Substitutions in a minibinder against a HIT domain-containing protein

The target is a HIT domain-containing protein from the TACK group of archaea: MSDNCIFCKIVQKKAPASIVYEDKQTMAFMSIQPITLGHTLVIPKNHYENIYEICEEEIGYLYKIVKKITHSIKESFGTDGIRIIQNNGRIAGQVIFHMHVHIIPMKTENQWRHPKNRDAKMLDQDAERIKHLIS

The starting design is a helical minibinder of 92 residues: SKNLSAEQRAEILAQAMALAQKRINEDPDYQEIIKEVGPYMTEEQKELFAGAHEMFVMWLMDNGFTEQGQRLIDIIQKLNYAKAFEELLAAQ

The two are predicted to dock like this:
């Protein structure tokens, strides 16, 4: 539920995040467990568990923001490709039941495979790089 | 005090991230998952997924280890960084 949802706490500023983008409906921030450099999450501010709960207008808007941020990530990190994933349900790999879109920059394995040294300060720096290049 | 600067909050977040990761990786049920699926993983994957638990869940589900993936979800939800962050704030 929203009181137990970490993403709702981030939206309410009750938990910190390295914020990339925010408007009235949408928030984007760095993953705290990035699989690659620049791994970003984009979420609706309203708590929808999955794609089945969000209305067409809101998901359409969410993906306009996903597109905008994806362009900035591509420019910021010089990626060879970008994976976009949105999981719906535990069997599909969903672990936080607040709808979120992963934007995962992909490069040769050697450049991107080990982001374990991305502390909060580095994540803030990553967020600023992305934020700076958003339209 | 509860009036922390942005720099103090960033430091506490870094500690919470490290604490949550350590707690998950040291959890006995997590260790059992690693015993069960480790023979099917490269050492590179084991290192990567120790720092990227949601991605590990996805890998488990993709590779037919759905029971292990479900167990890992439960561990992550129990030991998440938000809980660690609240504990560290309370200790200030």
């Amino acid at each position: 539920m929203s009181d137990n949802c970490i993403f709702c706490k981030i939206v309410q500023k009750k938990a910190p995040a390295s914020i990339v983008y925010e408007d009235k409906q949408t928030m984007a921030f760095m993953s705290i467990q990035p699989i690659t450099l620049g791994h970003t999450l984009v979420i609706p501010k309203n708590h929808y568990e999955n794609i089945y709960e969000i209305c067409e207008e809101e998901i359409g808007y969410l993906y306009k923001i996903v597109k905008k941020i994806t362009h900035s990530i591509k420019e910021s990190f010089g990626t060879d490709g970008i994976r976009i994933i949105q999981n719906n349900g535990r069997i599909a790999g969903q672990v936080i039941f607040h709808m979120h879109v992963h934007i995962i920059p992909m490069k040769t394995e050697n450049q991107w495979r080990h982001p374990k040294n991305r502390d909060a300060k580095m994540l803030d720096q990553d967020a600023e790089r992305i934020k700076h290049l958003i339209s | 005090s509860k009036n922390l600067s942005a720099e103090q909050r960033a430091e506490i977040l870094a500690q919470a991230m490290a604490l949550a990761q350590k707690r998950i990786n040291e959890d006995p049920d997590y260790q059992e998952i690693i015993k069960e699926v480790g023979p099917y993983m490269t050492e590179e994957q084991k290192e990567l997924f120790a720092g990227a638990h949601e991605m590990f869940v996805m890998w488990l589900m993709d590779n037919g280890f759905t029971e292990q993936g479900q167990r890992l979800i439960d561990i992550i939800q129990k030991l998440n960084y938000a809980k660690a962050f609240e504990e560290l704030l309370a200790a200030q």

The binder lays helix 4 across a site lined by target Ile35, Ile85, Val95, His100 and His102. Around it, helix 5 meets target Arg90 and Ile91, helix 3 faces a basic loop carrying target Arg113 and Lys116, and helices 1 and 6 cover target Pro16, Ile32 and Ala120. Nothing here has been measured: the structures and all effects on binding are computed predictions.

Each trial makes substitutions in the incumbent, the best binder so far, and is compared with it. Only changes predicted to improve binding are carried forward.

Trial 1 is Glu54Leu, in helix 4. The glutamate hydrogen-bonds to target His100 and His102 and rests against target Val95. Predicted binding is reduced. The variant has no reliable modelled placement, so its contacts cannot be read, but leucine cannot accept hydrogen bonds, and leaving the histidines without a partner is the likely cost.

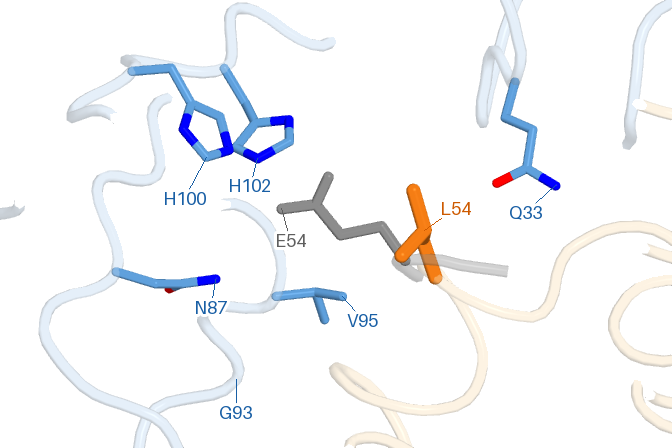
Glu54Leu, with the old side chain in gray, the new one in orange, and target residues including Val95, His100 and His102 in blue. Throughout, dashed lines are the polar contacts of just the one model drawn; the description keeps to bonds found in a majority of the models.

Trial 2, Glu86Asp, shortens a helix 6 side chain that has no consistent partner on the target. Predicted binding is essentially unchanged. The aspartate forms a salt bridge with target Lys9, but an ion pair at the rim may do little more than repay the cost of displacing water.

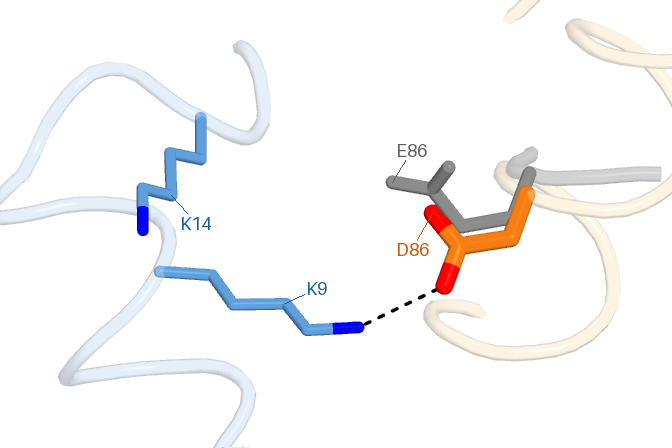
Glu86Asp beside target Lys9 and Lys14.

Trial 3 is Leu13Met/Gly51Ser. The leucine, in helix 1, lies against target Pro16 and Ala120, while the glycine, at the end of helix 3, grazes target Gln33. The pair has little effect on predicted binding. Methionine keeps only the proline contact, and serine hydrogen-bonds to target His114. Both could be neutral, or a loss could cancel a gain.

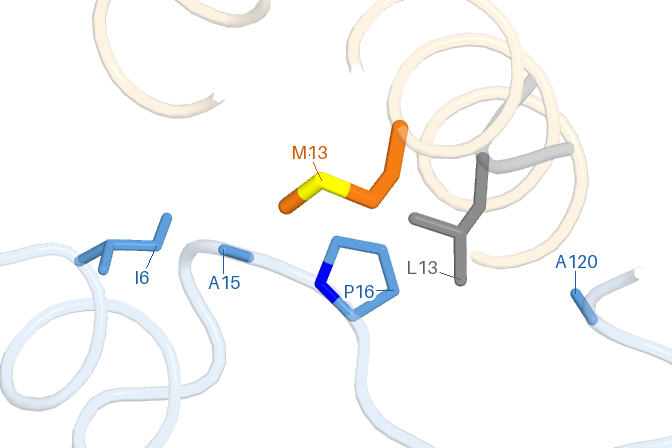
Leu13Met with target Pro16 and Ala120.

In trial 4, Glu47Ser replaces a helix 3 glutamate that pairs with target Lys116. Predicted binding stays about level. The serine makes no lasting contact, which suggests that this salt bridge is dispensable.

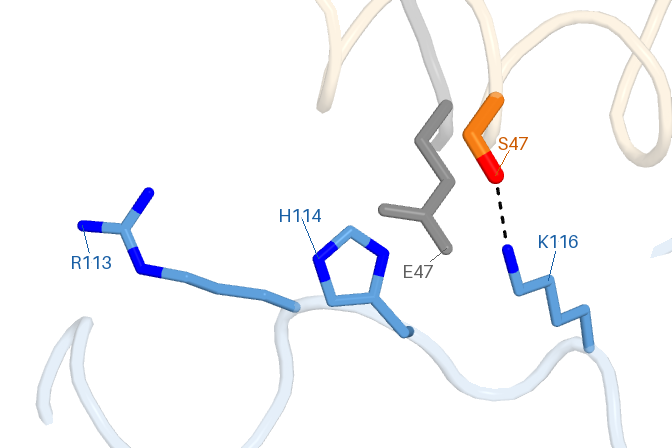
Glu47Ser near target Arg113, His114 and Lys116.

Trial 5 makes Arg9Leu in helix 1, where the arginine just brushes target Ala15 and Pro16. No appreciable change in binding is predicted. Leucine finds no regular partner, so the position is probably too peripheral to matter much.

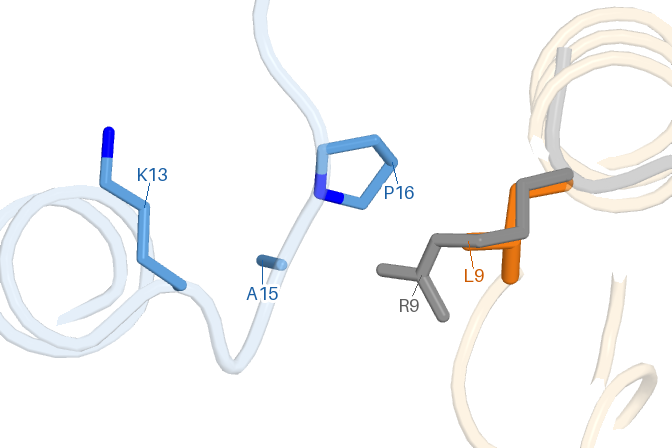
Arg9Leu with target Lys13, Ala15 and Pro16.

Trial 6 is Glu44Arg/Met58Arg. The glutamate, in helix 3, lies along target Arg113 and forms a salt bridge with it, and the methionine, in helix 4, sits on target Ile85. The combination is predicted to impair binding severely, and no dependable bound arrangement emerges. One arginine would face a like charge and the other would bring charge onto a hydrophobic surface. Either or both could be responsible.

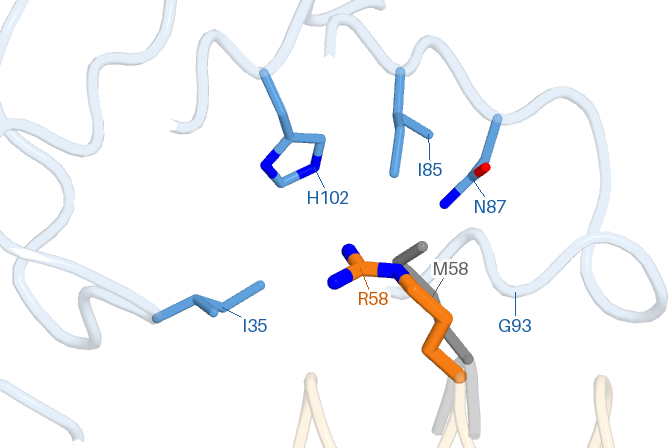
Met58Arg among target Ile35, Ile85, Asn87 and His102.

Trial 7, Ile73Ser, alters a helix 5 residue that leans on target Arg90 and Val95. Predicted binding holds steady. Serine only skims the arginine, so the isoleucine's packing apparently contributes little.

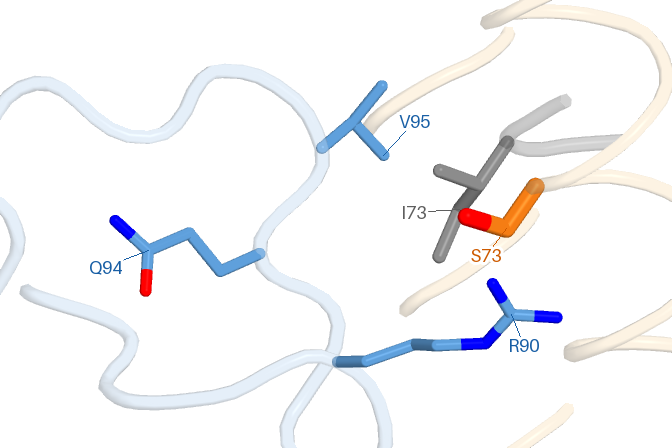
Ile73Ser opposite target Arg90, Gln94 and Val95.

Trial 8 is Met17Leu, at a helix 1 position in contact with target Ile32. Binding is predicted to remain much the same. Leucine covers the same residue, as one might expect from an exchange of similarly sized hydrophobic side chains.

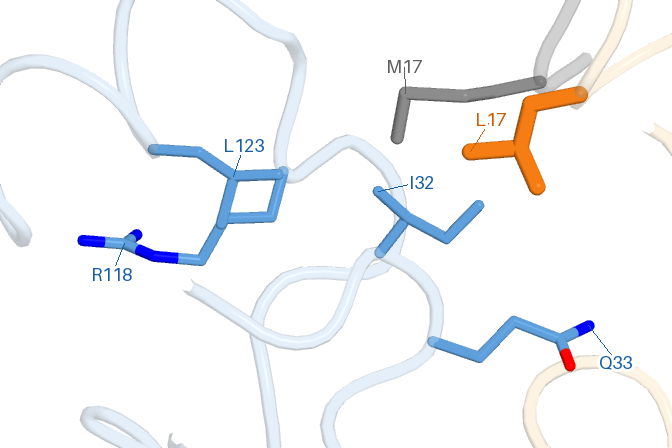
Met17Leu with target Ile32 and Leu123.

Trial 9 is Gly51Arg/Met58Thr, replacing the glycine close to target Gln33 and the methionine on target Ile85. Predicted binding scarcely moves. Binder Arg51 makes a backbone hydrogen bond to target Gln33 and lies against target Lys116, binder Ala52 now meets that same glutamine, and the threonine hydrogen-bonds to target Asn87. Position 58 can therefore take a small, uncharged polar residue in this pairing, perhaps because the new contacts offset the lost packing.

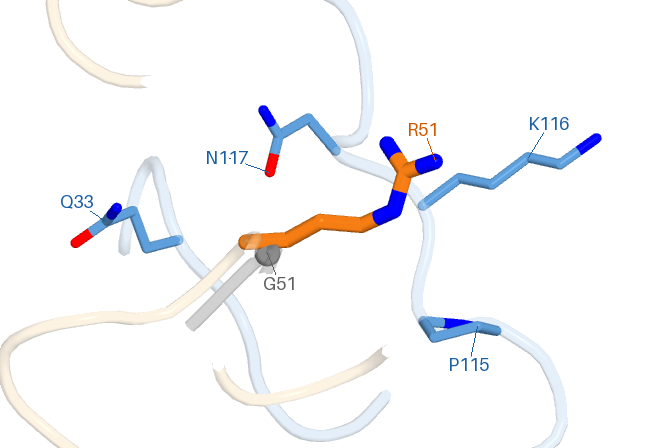
Gly51Arg alongside target Gln33 and Lys116.

Trial 10, Met17Gln, returns to the methionine on target Ile32. The substitution is predicted to be neutral for binding. Glutamine preserves the packing and adds a hydrogen bond to that residue's backbone, a gain that may just balance the desolvation of its amide.

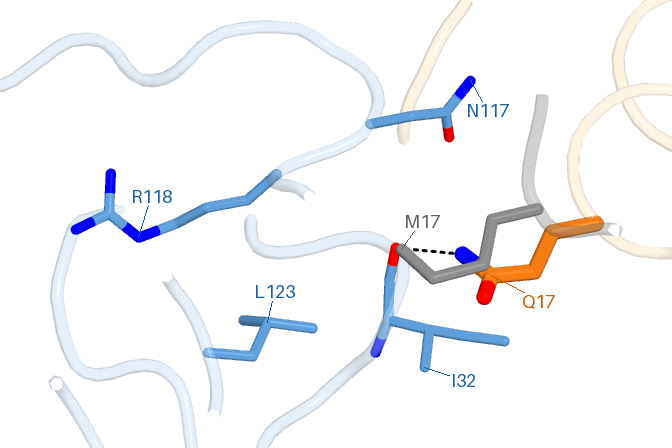
Met17Gln with target Ile32, Arg118 and Leu123.

Trial 11 is Ala14Thr, in helix 1, where the alanine hardly reaches target Ala120. It is predicted to improve binding, and this variant replaces the starting design as the incumbent. Threonine fits against target Asp119 and hydrogen-bonds to the backbone of target Ala120. The likely benefit is a little extra bulk together with a hydroxyl placed near a main-chain partner.

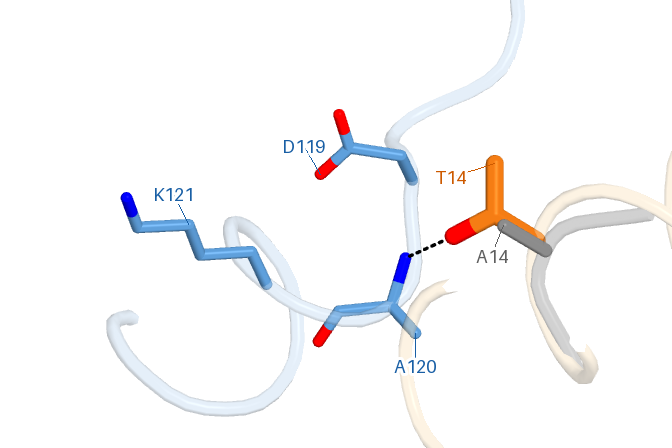
Ala14Thr beside target Asp119, Ala120 and Lys121.

Trial 12 makes Met55Phe in helix 4. In the incumbent, the methionine contacts target Ile35 and Ile104. Predicted binding is improved, and the substitution is kept. The ring retains both isoleucines and also meets target His39, and a broad, rigid side chain probably fills this largely hydrophobic patch better than a flexible one. Elsewhere, binder Glu44 regains its salt bridge with target Arg113, and binder Gln70 shifts its packing from target Ile91 to Arg90.

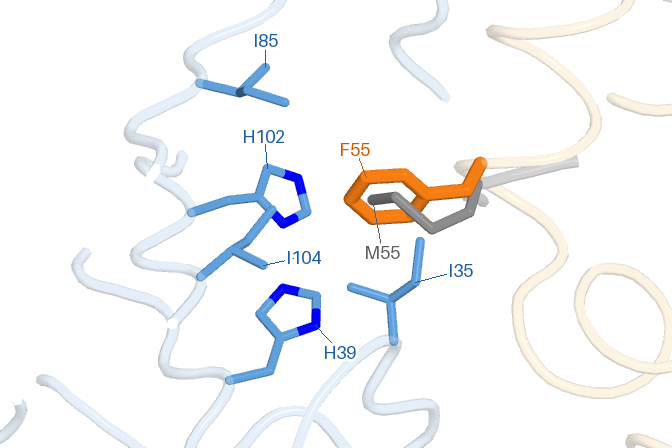
Met55Phe among target Ile35, His39, Ile85 and Ile104.

Trial 13 is Gly51Thr, at the glycine in glancing contact with target Gln33. It is predicted to impair binding. Threonine gains a backbone hydrogen bond to that glutamine and another hydrogen bond to target His114, so the contacts do not explain the loss. A beta-branched residue may sit poorly at this helix end.

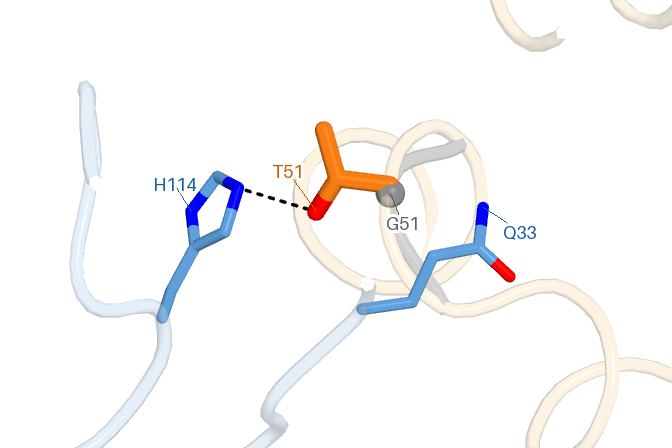
Gly51Thr with target Gln33 and His114.

Trial 14, Gly51Tyr, puts an aromatic ring on the same glycine near target Gln33. Predicted binding matches the incumbent's. Tyrosine bonds to the glutamine through its backbone and rests on target His114, but binder His53 loses its hydrogen bonds to target Gln33 and binder Glu44 loses its salt bridge. Gains and losses may cancel, and size alone seems not to account for the threonine result.

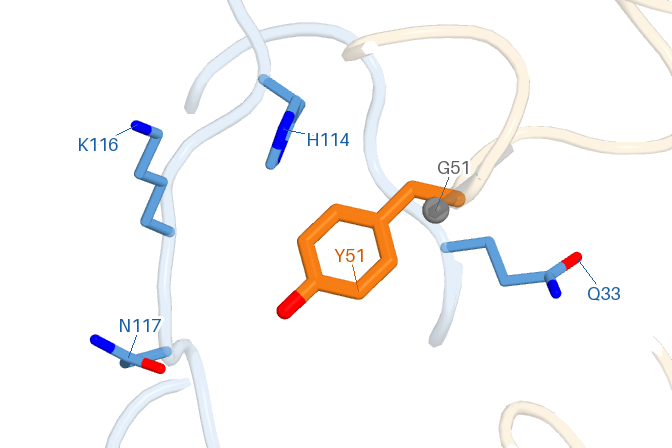
Gly51Tyr near target Gln33, His114 and Lys116.

Trial 15 is Leu13Arg/Gln70Asp. The leucine touches target Pro16 and Ala120, and the glutamine, in helix 5, holds target Arg90 through packing and both backbone and side-chain hydrogen bonds. Together they are predicted to improve binding, and both enter the incumbent. Binder Arg13 keeps the leucine's contacts while adding a hydrogen bond to target Ser18 and a salt bridge with target Asp124. Binder Asp70 retains the backbone bond and forms a salt bridge with target Arg90. Binder Met17 and Thr66 also pick up target Asp119 and Ile91, respectively, while binder Tyr81 leaves target Ile6. Better charge pairing is a plausible reason, but neither substitution can be credited alone.

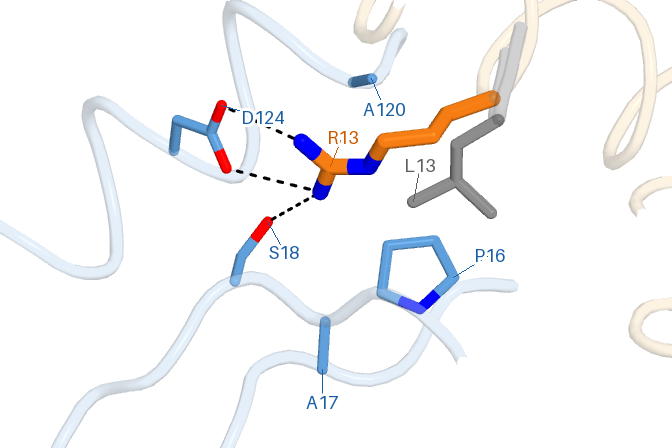
Leu13Arg with target Pro16, Ser18, Ala120 and Asp124.

Trial 16 makes Ala52Tyr in the loop before helix 4, where the alanine lightly touches target Gln33 and Ile35. Predicted binding is reduced. Tyrosine presses against target Gln33, Pro34, Ile35 and His114 and hydrogen-bonds to the proline's backbone, while binder Gly51 gains a backbone bond to the glutamine. These added contacts leave the result unexplained, though fitting the ring may strain the short loop.

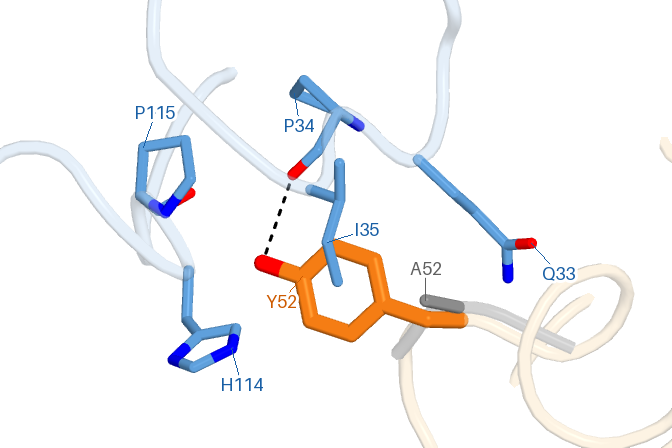
Ala52Tyr against target Gln33, Pro34, Ile35 and His114.

Trial 17 is His53Met, in helix 4. The histidine hydrogen-bonds to target Gln33 through both backbone and side chain. Predicted binding is about the same. Methionine keeps the backbone bond and trades the other for packing, suggesting that the imidazole is replaceable.

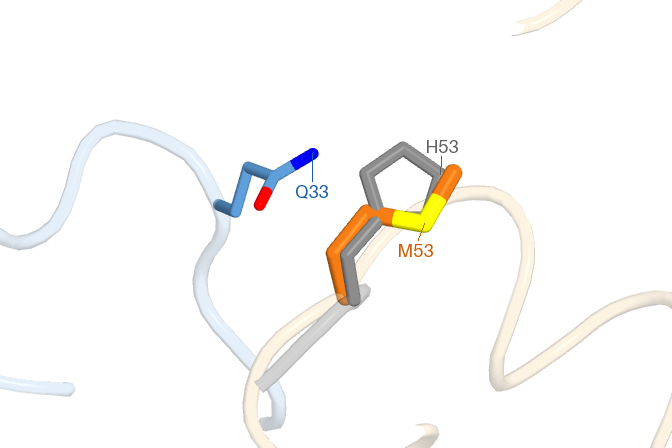
His53Met next to target Gln33.

Trial 18 is Glu7Tyr/Arg13Met, both in helix 1. The glutamate pairs with target Lys121, and the arginine engages target Pro16, Ser18, Ala120 and Asp124. There is no clear change in predicted binding. Tyrosine only grazes the lysine, and methionine lies on target Pro16, Ala17 and Ala120, so both salt bridges are gone. Packing may compensate, or binder Asp70 may have supplied much of the gain in trial 15; the paired substitutions cannot settle this.

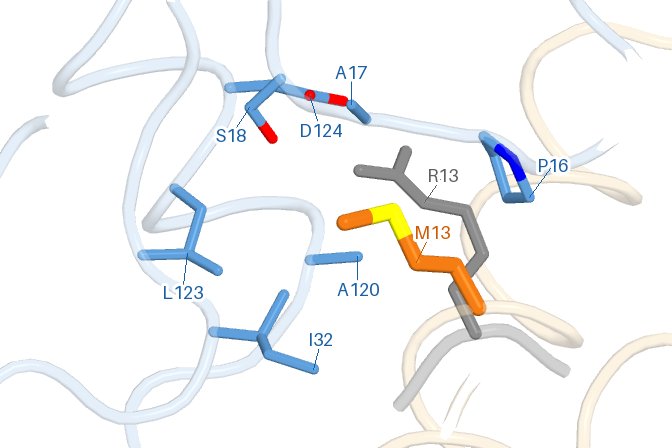
Arg13Met with target Pro16, Ala17, Ala120 and Asp124.

Trial 19, Gln21Lys, changes a helix 1 residue in marginal contact with target Gln33. It leaves predicted binding effectively unchanged. The lysine has no persistent partner and probably stays in solvent.

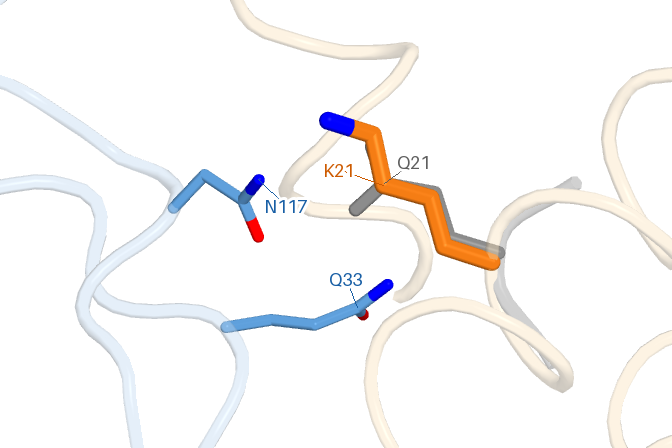
Gln21Lys near target Gln33 and Asn117.

The best design overall is the incumbent from trial 15, carrying Leu13Arg/Ala14Thr/Met55Phe/Gln70Asp. Its predicted binding is greatly improved over the start, and its interface is modelled with confidence.

Its sequence is: SKNLSAEQRAEIRTQAMALAQKRINEDPDYQEIIKEVGPYMTEEQKELFAGAHEFFVMWLMDNGFTEQGDRLIDIIQKLNYAKAFEELLAAQ

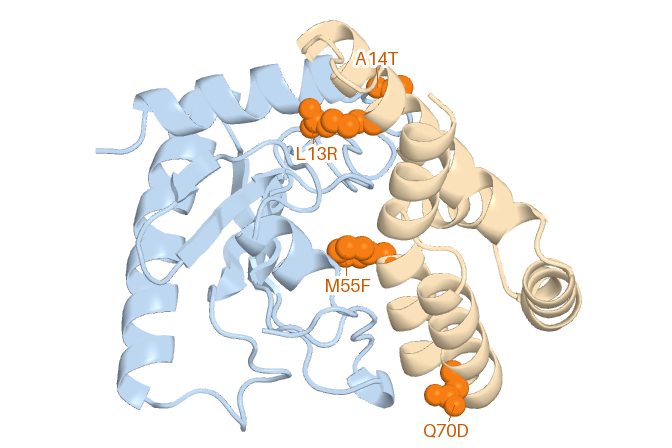
The whole final complex, with the target in pale blue, the binder in pale orange, and side chains that differ from the start as orange spheres.

Against this target, the predictions favor an interface centred on helix 4, with a polar anchor next to a hydrophobic one. Binder Glu54 supplies hydrogen bonds to target Asn87, His100 and His102, while the aromatic ring of binder Phe55 covers target Ile35, His39, Ile85 and Ile104. On helix 1, they favor threonine at binder position 14, bonded to the backbone of target Ala120. Arginine at binder position 13 and aspartate at 70, facing target Asp124 and Arg90, are favored as a pair, although a long side chain that reaches target Pro16 may be enough at 13.

Binder positions 9, 17, 21, 47, 53, 73 and 86 tolerate the substitutions tried, and an extra hydrogen bond or peripheral salt bridge often brings no predicted gain. The predictions argue against leucine at binder position 54, threonine at 51, a bulky tyrosine at 52, and arginines together at 44 and 58. They favor leaving the small residues at 51 and 52 in place, with an acid facing target Arg113 and an uncharged side chain over target Ile85.